A nanobody against an MmcQ/YjbR family protein

A lone phenylalanine was the only aromatic residue in this largely helical site on an MmcQ/YjbR family DNA-binding protein from Opitutaceae. The complexes were predicted, and their effects on binding were computed rather than measured.

Target: MAATLTLVRRLALALPEVTERLCHGTPTFYVRKKLMLRMWEDGETLVCKLPMELRDTLIDEAPDVFSTTDHYRDYPTVLINLNAVSPSVLATRITAAWREVAPAKLVAQHPTLST

Starting nanobody: QVQLQESGGGLVMTGGSLRLSCAVSGRISEIYLLAWFRQAPGKEREFVSGMLPRFDYAYSADSVKDRFTISRDKTKNTVYLQMNSLKPEDTAVYYCAALLKDLLQSAFPTQSDFYWGQGTQVTVSS

Predicted complex (target, then binder):
């Protein structure tokens, strides 16, 4: 568990203007005060921002890695199983969450992160 | 756009060590994932070890994580796979691979998304 959160921190905090703070007792990651990632209390599930239409594609392709619940159905998020996801896929999703949430001006300043 | 050339394969006894090298050229600064894969006779190509240059993070498949280590010499643009405590089941053709972009619209990359070297044979004998 600790090593899994350690990887999330390494990937997220390497992105421009990302900060971490506790939100209701769990590590939560923001870019300029907008939430992009949130850990569940189990330390094994990461809530990650993304477009809703992409969520269904990811769940269909890798249901052991990506999921959702009825509670999250109308939110632009996916649940990532940190025990199943590869580091490269996790890096892709975290970087994409940053791109989705960050102000357009900030994204434009980092073109290598926007593709 | 990226060229990869492996070397260092050969015959080695069970319990031995071997280091594979991969010379990388082309659009090196744009590489998202550098990896080693292997393919044993009659089996599908499988991931062995990888590194994310942007994040300075390296990892290996569970089957080899205690014995194999990926590393890089940035000054020589060379990727290495250090293989220790070799077993007959490690016998395979080993491939160096590079992914130039992350794949935002897919759950994971497929073989066609990578640039591949030609492979180098590793044979572990009893």

Numbering runs sequentially along each chain, without an antibody scheme. Each trial was compared with the parent sequence, the best design up to then.

Trial 1. With Y32R, L33I and Y57G, the modelled interface deteriorated sharply. Binder Tyr32 had hydrogen-bonded to target Ser88 and Thr92, and binder Leu33 had touched that serine. Glycine stripped away a ring that had covered target Leu7, Arg10 and Pro87. The variant could not be placed reliably.

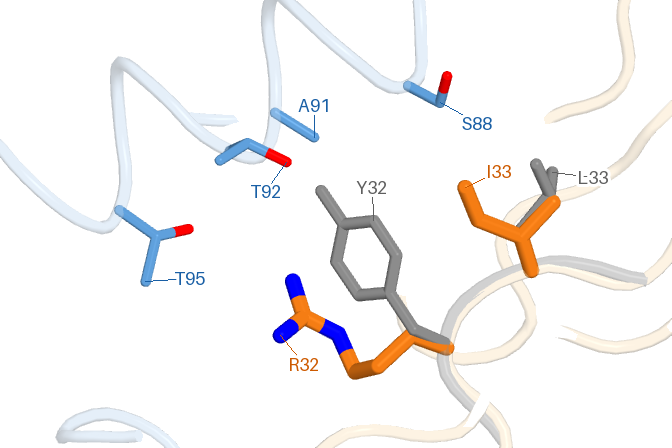
Y32R and L33I overlaid on the parent pose, with old side chains gray, new ones orange and target residues, including Ser88 and Thr92, blue. Throughout, dashed lines are the polar contacts of just the one model drawn; only those that persist from model to model count as bonds in the text.

Trial 2. L33Y, L104D and Q105V ranked far lower. Binder Leu104, in CDR3, had leaned on target Thr115 and hydrogen-bonded through its backbone to target Arg93, while binder Gln105 was peripheral. Burying aspartate or fitting a bulky tyrosine may have been costly, but the docking was uncertain.

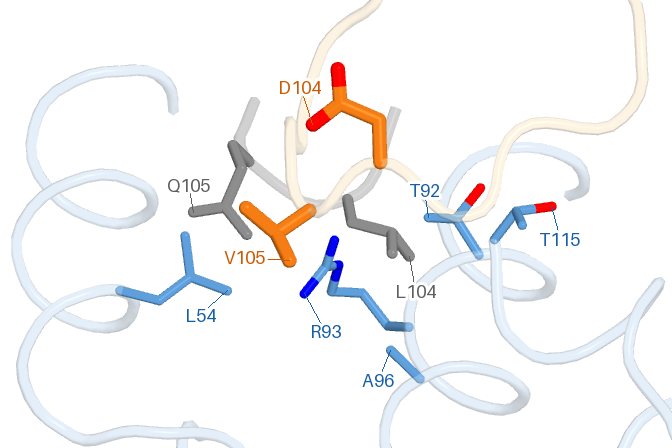
L104D and Q105V overlaid on the parent pose near target Arg93 and Thr115.

Trial 3. Y57L, L103A, L104E and S106G made binding much less likely, by the model. Binder Leu103 and Ser106 had only grazed the target, so the lost ring at 57 or the charge at 104 seemed likelier causes. No dependable arrangement emerged to confirm this.

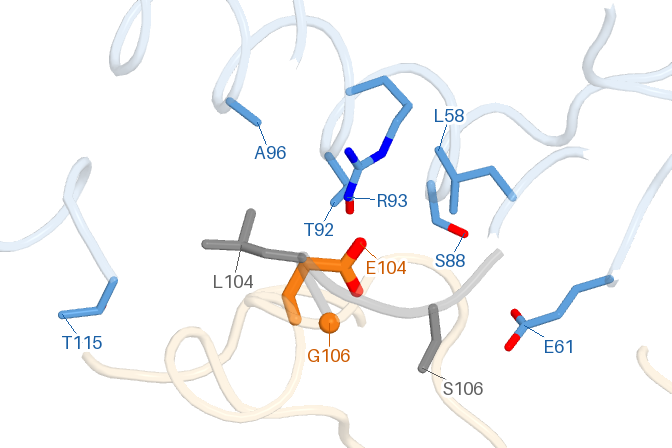
L104E and S106G overlaid on the parent pose near target Glu61, Arg93 and Thr115.

Trial 4. L33V, L52I and F55L were expected to reduce affinity greatly. In CDR2, binder Leu52 had rested on target Pro87 and Ser88, and binder Phe55 on target Leu11, Ala14 and Ala91. All three replacements stayed hydrophobic, suggesting that shape mattered, though the new placement was doubtful.

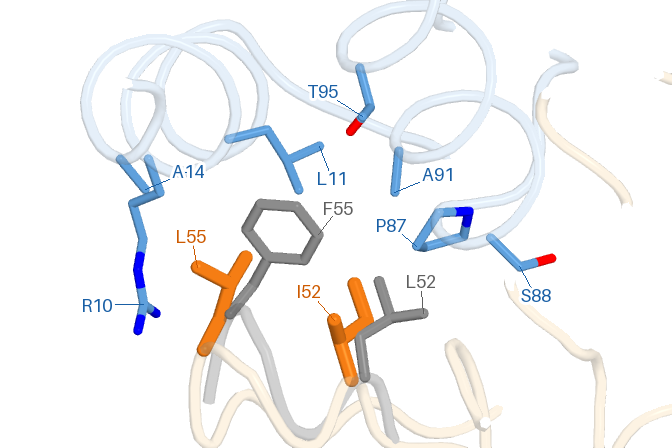
F55L and L52I beside target Leu11, Ala14, Pro87 and Ala91.

Trial 5. R54N, Y57I and D102Q left the modelled interaction much weaker, without a trustworthy pose. Binder Arg54 had reached the target's tail, bonding to the Thr112 backbone and lying against Leu113, perhaps beyond asparagine's reach. Binder Asp102 had touched target Thr92.

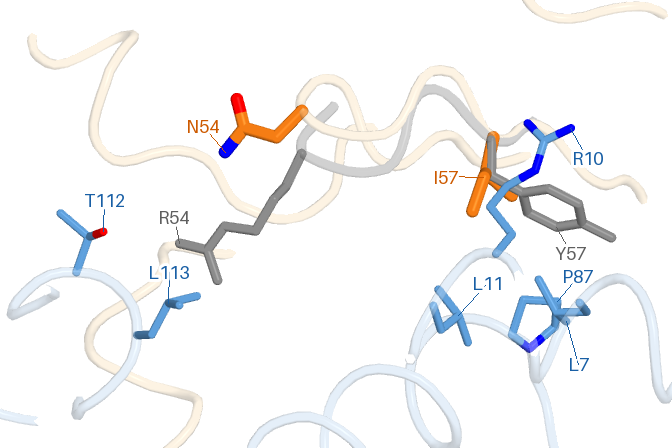
Y57I and R54N overlaid on the parent pose near target Leu7, Pro87 and Leu113.

Trial 6. After L34V, Y57F and L103A, the design ranked far lower. Binder Leu34 had no steady contact, Leu103 had little, and position 57 lost only a hydroxyl. Those contacts did not explain the result, and the new orientation was unresolved.

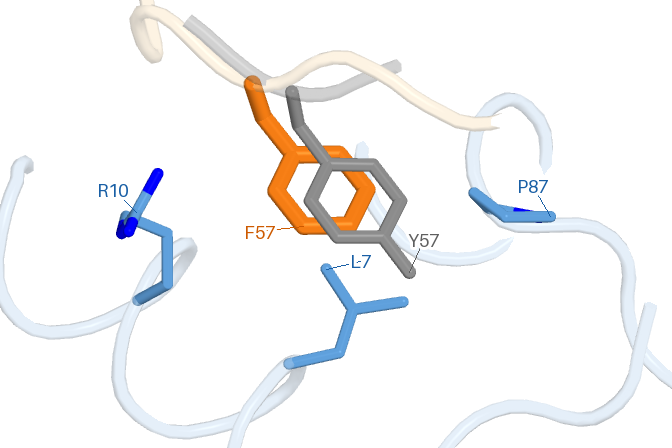
Y57F beside target Leu7, Arg10 and Pro87.

Trial 7. R54Q, Y57K and L104I made the modelled interface deteriorate badly, leaving no credible docking. Lysine could have put positive charge beside target Arg10, while isoleucine moved the branch point of a side chain that had met target Thr115.

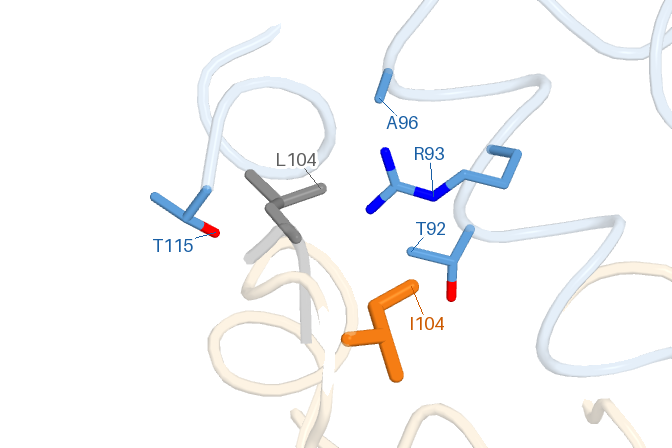
L104I overlaid on the parent pose near target Arg93 and Thr115.

Trial 8. D56Y, D102G, L104I and F108D were expected to reduce affinity steeply. Binder Asp56 had made a backbone hydrogen bond with target Arg10, and binder Phe108 had covered target Ala62. Aspartate near target Glu61 might have been repelled, although the geometry was unreliable.

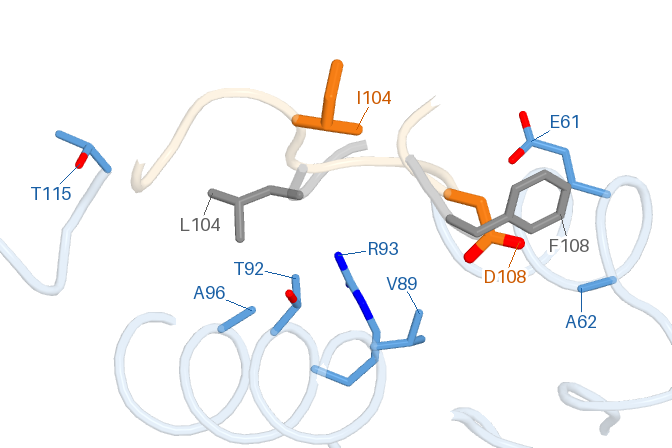
L104I and F108D overlaid on the parent pose near target Glu61, Ala62 and Arg93.

Trial 9. With Y59Q, D102G, L104Y and A107I, binding became far less likely, by the model. Binder Tyr59 had lain on target Pro87, and binder Ala107 against target Glu61 and Phe66. Larger CDR3 side chains may have crowded the interface, but no convincing complex was predicted.

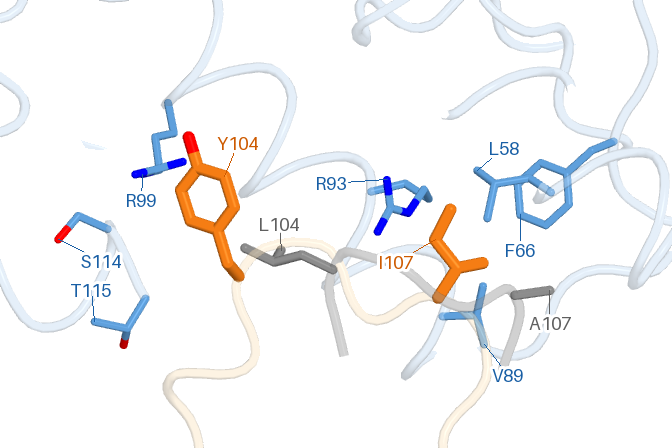
A107I and L104Y overlaid on the parent pose near target Phe66, Arg93 and Thr115.

Trial 10. R54L, D102S and F108V weakened the modelled interaction. The binder's new Leu54 still touched target Leu113 but lost the backbone bond to target Thr112. Binder Ser102 left target Thr92, and binder Val108 only brushed target Ala62 and its neighbours. Shorter side chains apparently covered the surface less well.

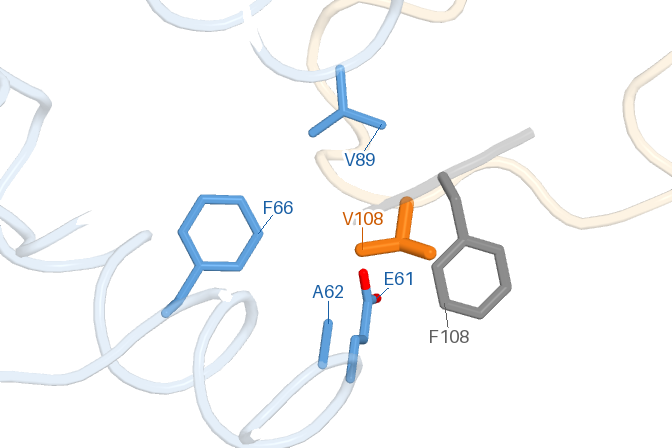
F108V beside target Glu61, Ala62, Phe66 and Val89.

Trial 11. Y32R, L52F, R54S and L104I ranked much lower, with the binder's position unclear. Phenylalanine may have been too bulky against target Pro87 and Ser88, arginine displaced the ring by target Thr92, and serine probably fell short of the target's tail.

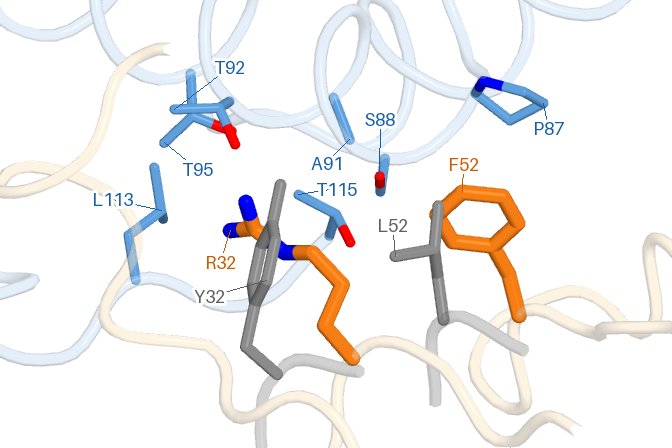
L52F and Y32R beside target Pro87, Ser88 and Thr92.

Trial 12. With Y32F, R54Y, S106T and S112R, the modelled interface improved. Binder Phe32 traded hydrogen bonds for packing against target Ala91 and Thr92. Binder Tyr54 kept touching target Leu113 and bonded to the target's Ala14 backbone. Binder Thr106 made little contact and Arg112 no steady one, so the rings plausibly mattered most, though neither was tested alone. This became the parent sequence.

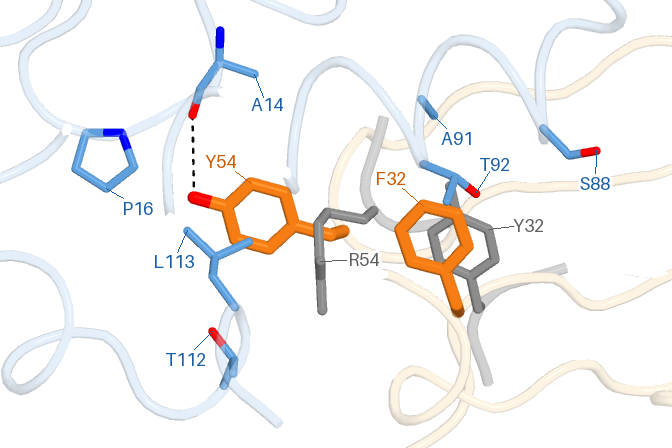
Y32F and R54Y beside target Ala14, Ala91, Thr92 and Leu113.

Trial 13. Y54L, F55Q, A107N and F108Y made the modelled interaction far weaker, and its geometry uncertain. Leucine could not keep tyrosine's bond to target Ala14, and polar glutamine probably suited the target's Leu11, Ala14 and Leu15 patch poorly. Binder Phe108 had by then spanned target Glu61, Ala62, Phe66 and Val89.

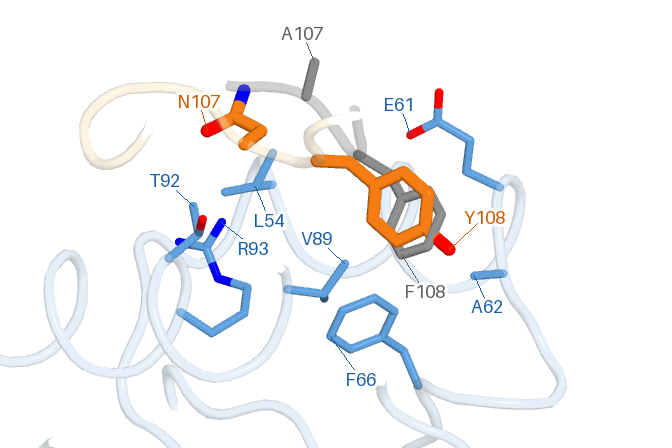
F108Y and A107N beside target Glu61, Ala62, Phe66 and Val89.

Trial 14. L33E, L99R and K101L were expected to enhance affinity. Binder Glu33 hydrogen-bonded to target Ser88, where leucine had only packed. Binder position 99, previously without steady contact, now bonded to target Ser88 and Thr92. Binder Leu101 gave up lysine's bond to target Thr112 and settled against target Thr92 and Thr95. Supplying partners for the helix's hydroxyls may have helped, and all three replacements joined the parent sequence.

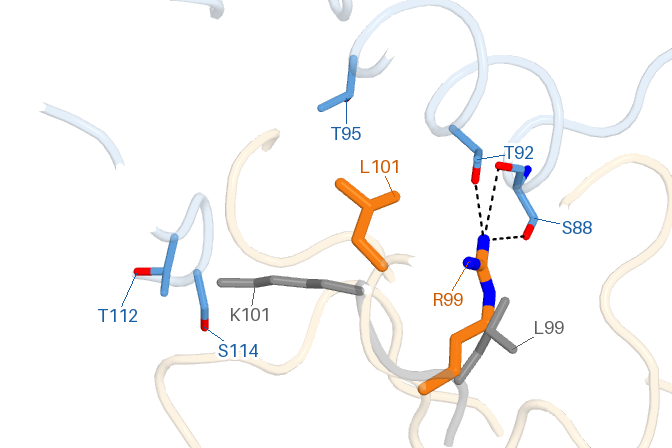
K101L and L99R beside target Ser88, Thr92, Thr95 and Thr112.

Trial 15. Y59I, L101T, L104F and A107K ranked far lower. Binder Ile59 kept target Pro87 but lost target Met1. Binder Thr101 left target Thr92 and Thr95 to bond with target Thr112 and Thr115. Binder Phe104 made only glancing contacts, and Lys107 formed no salt bridge with target Glu61. Lost packing seemingly outweighed the new bonds.

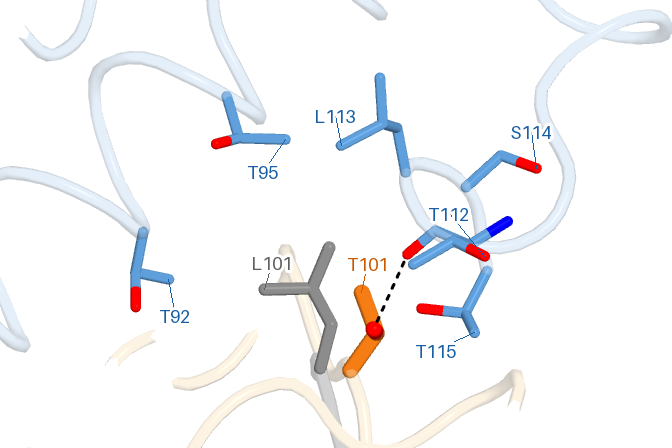
L101T beside target Thr92, Thr95, Thr112 and Thr115.

The best design came from trial 14, carried the trial 12 replacements too, and ranked far higher than the start, with a confidently predicted interface.

Final nanobody: QVQLQESGGGLVMTGGSLRLSCAVSGRISEIFELAWFRQAPGKEREFVSGMLPYFDYAYSADSVKDRFTISRDKTKNTVYLQMNSLKPEDTAVYYCAARLLDLLQTAFPTQRDFYWGQGTQVTVSS

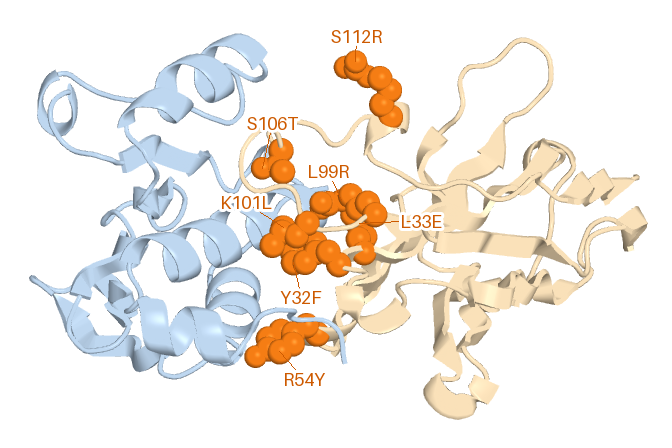
The final complex, with the target pale blue, the binder pale orange and side chains that differ from the start as orange spheres.

The predictions favored hydrogen-bond partners, binder Glu33 and Arg99, for the target's Ser88 and Thr92 hydroxyls, flanked by nonpolar binder Phe32, Leu52 and Leu101. They also favored CDR2 rings: Tyr54 and Phe55 over target Ala14 and Leu15, and Tyr57 and Tyr59 around target Pro87. Binder Asp56 paired with target Arg10, and binder Phe108 covered target Ala62. Designs that shrank these rings, or replaced binder Tyr57 or Leu104 at all, ranked lower. Those changes look best avoided, although every replacement came in a group and no individual effect was isolated.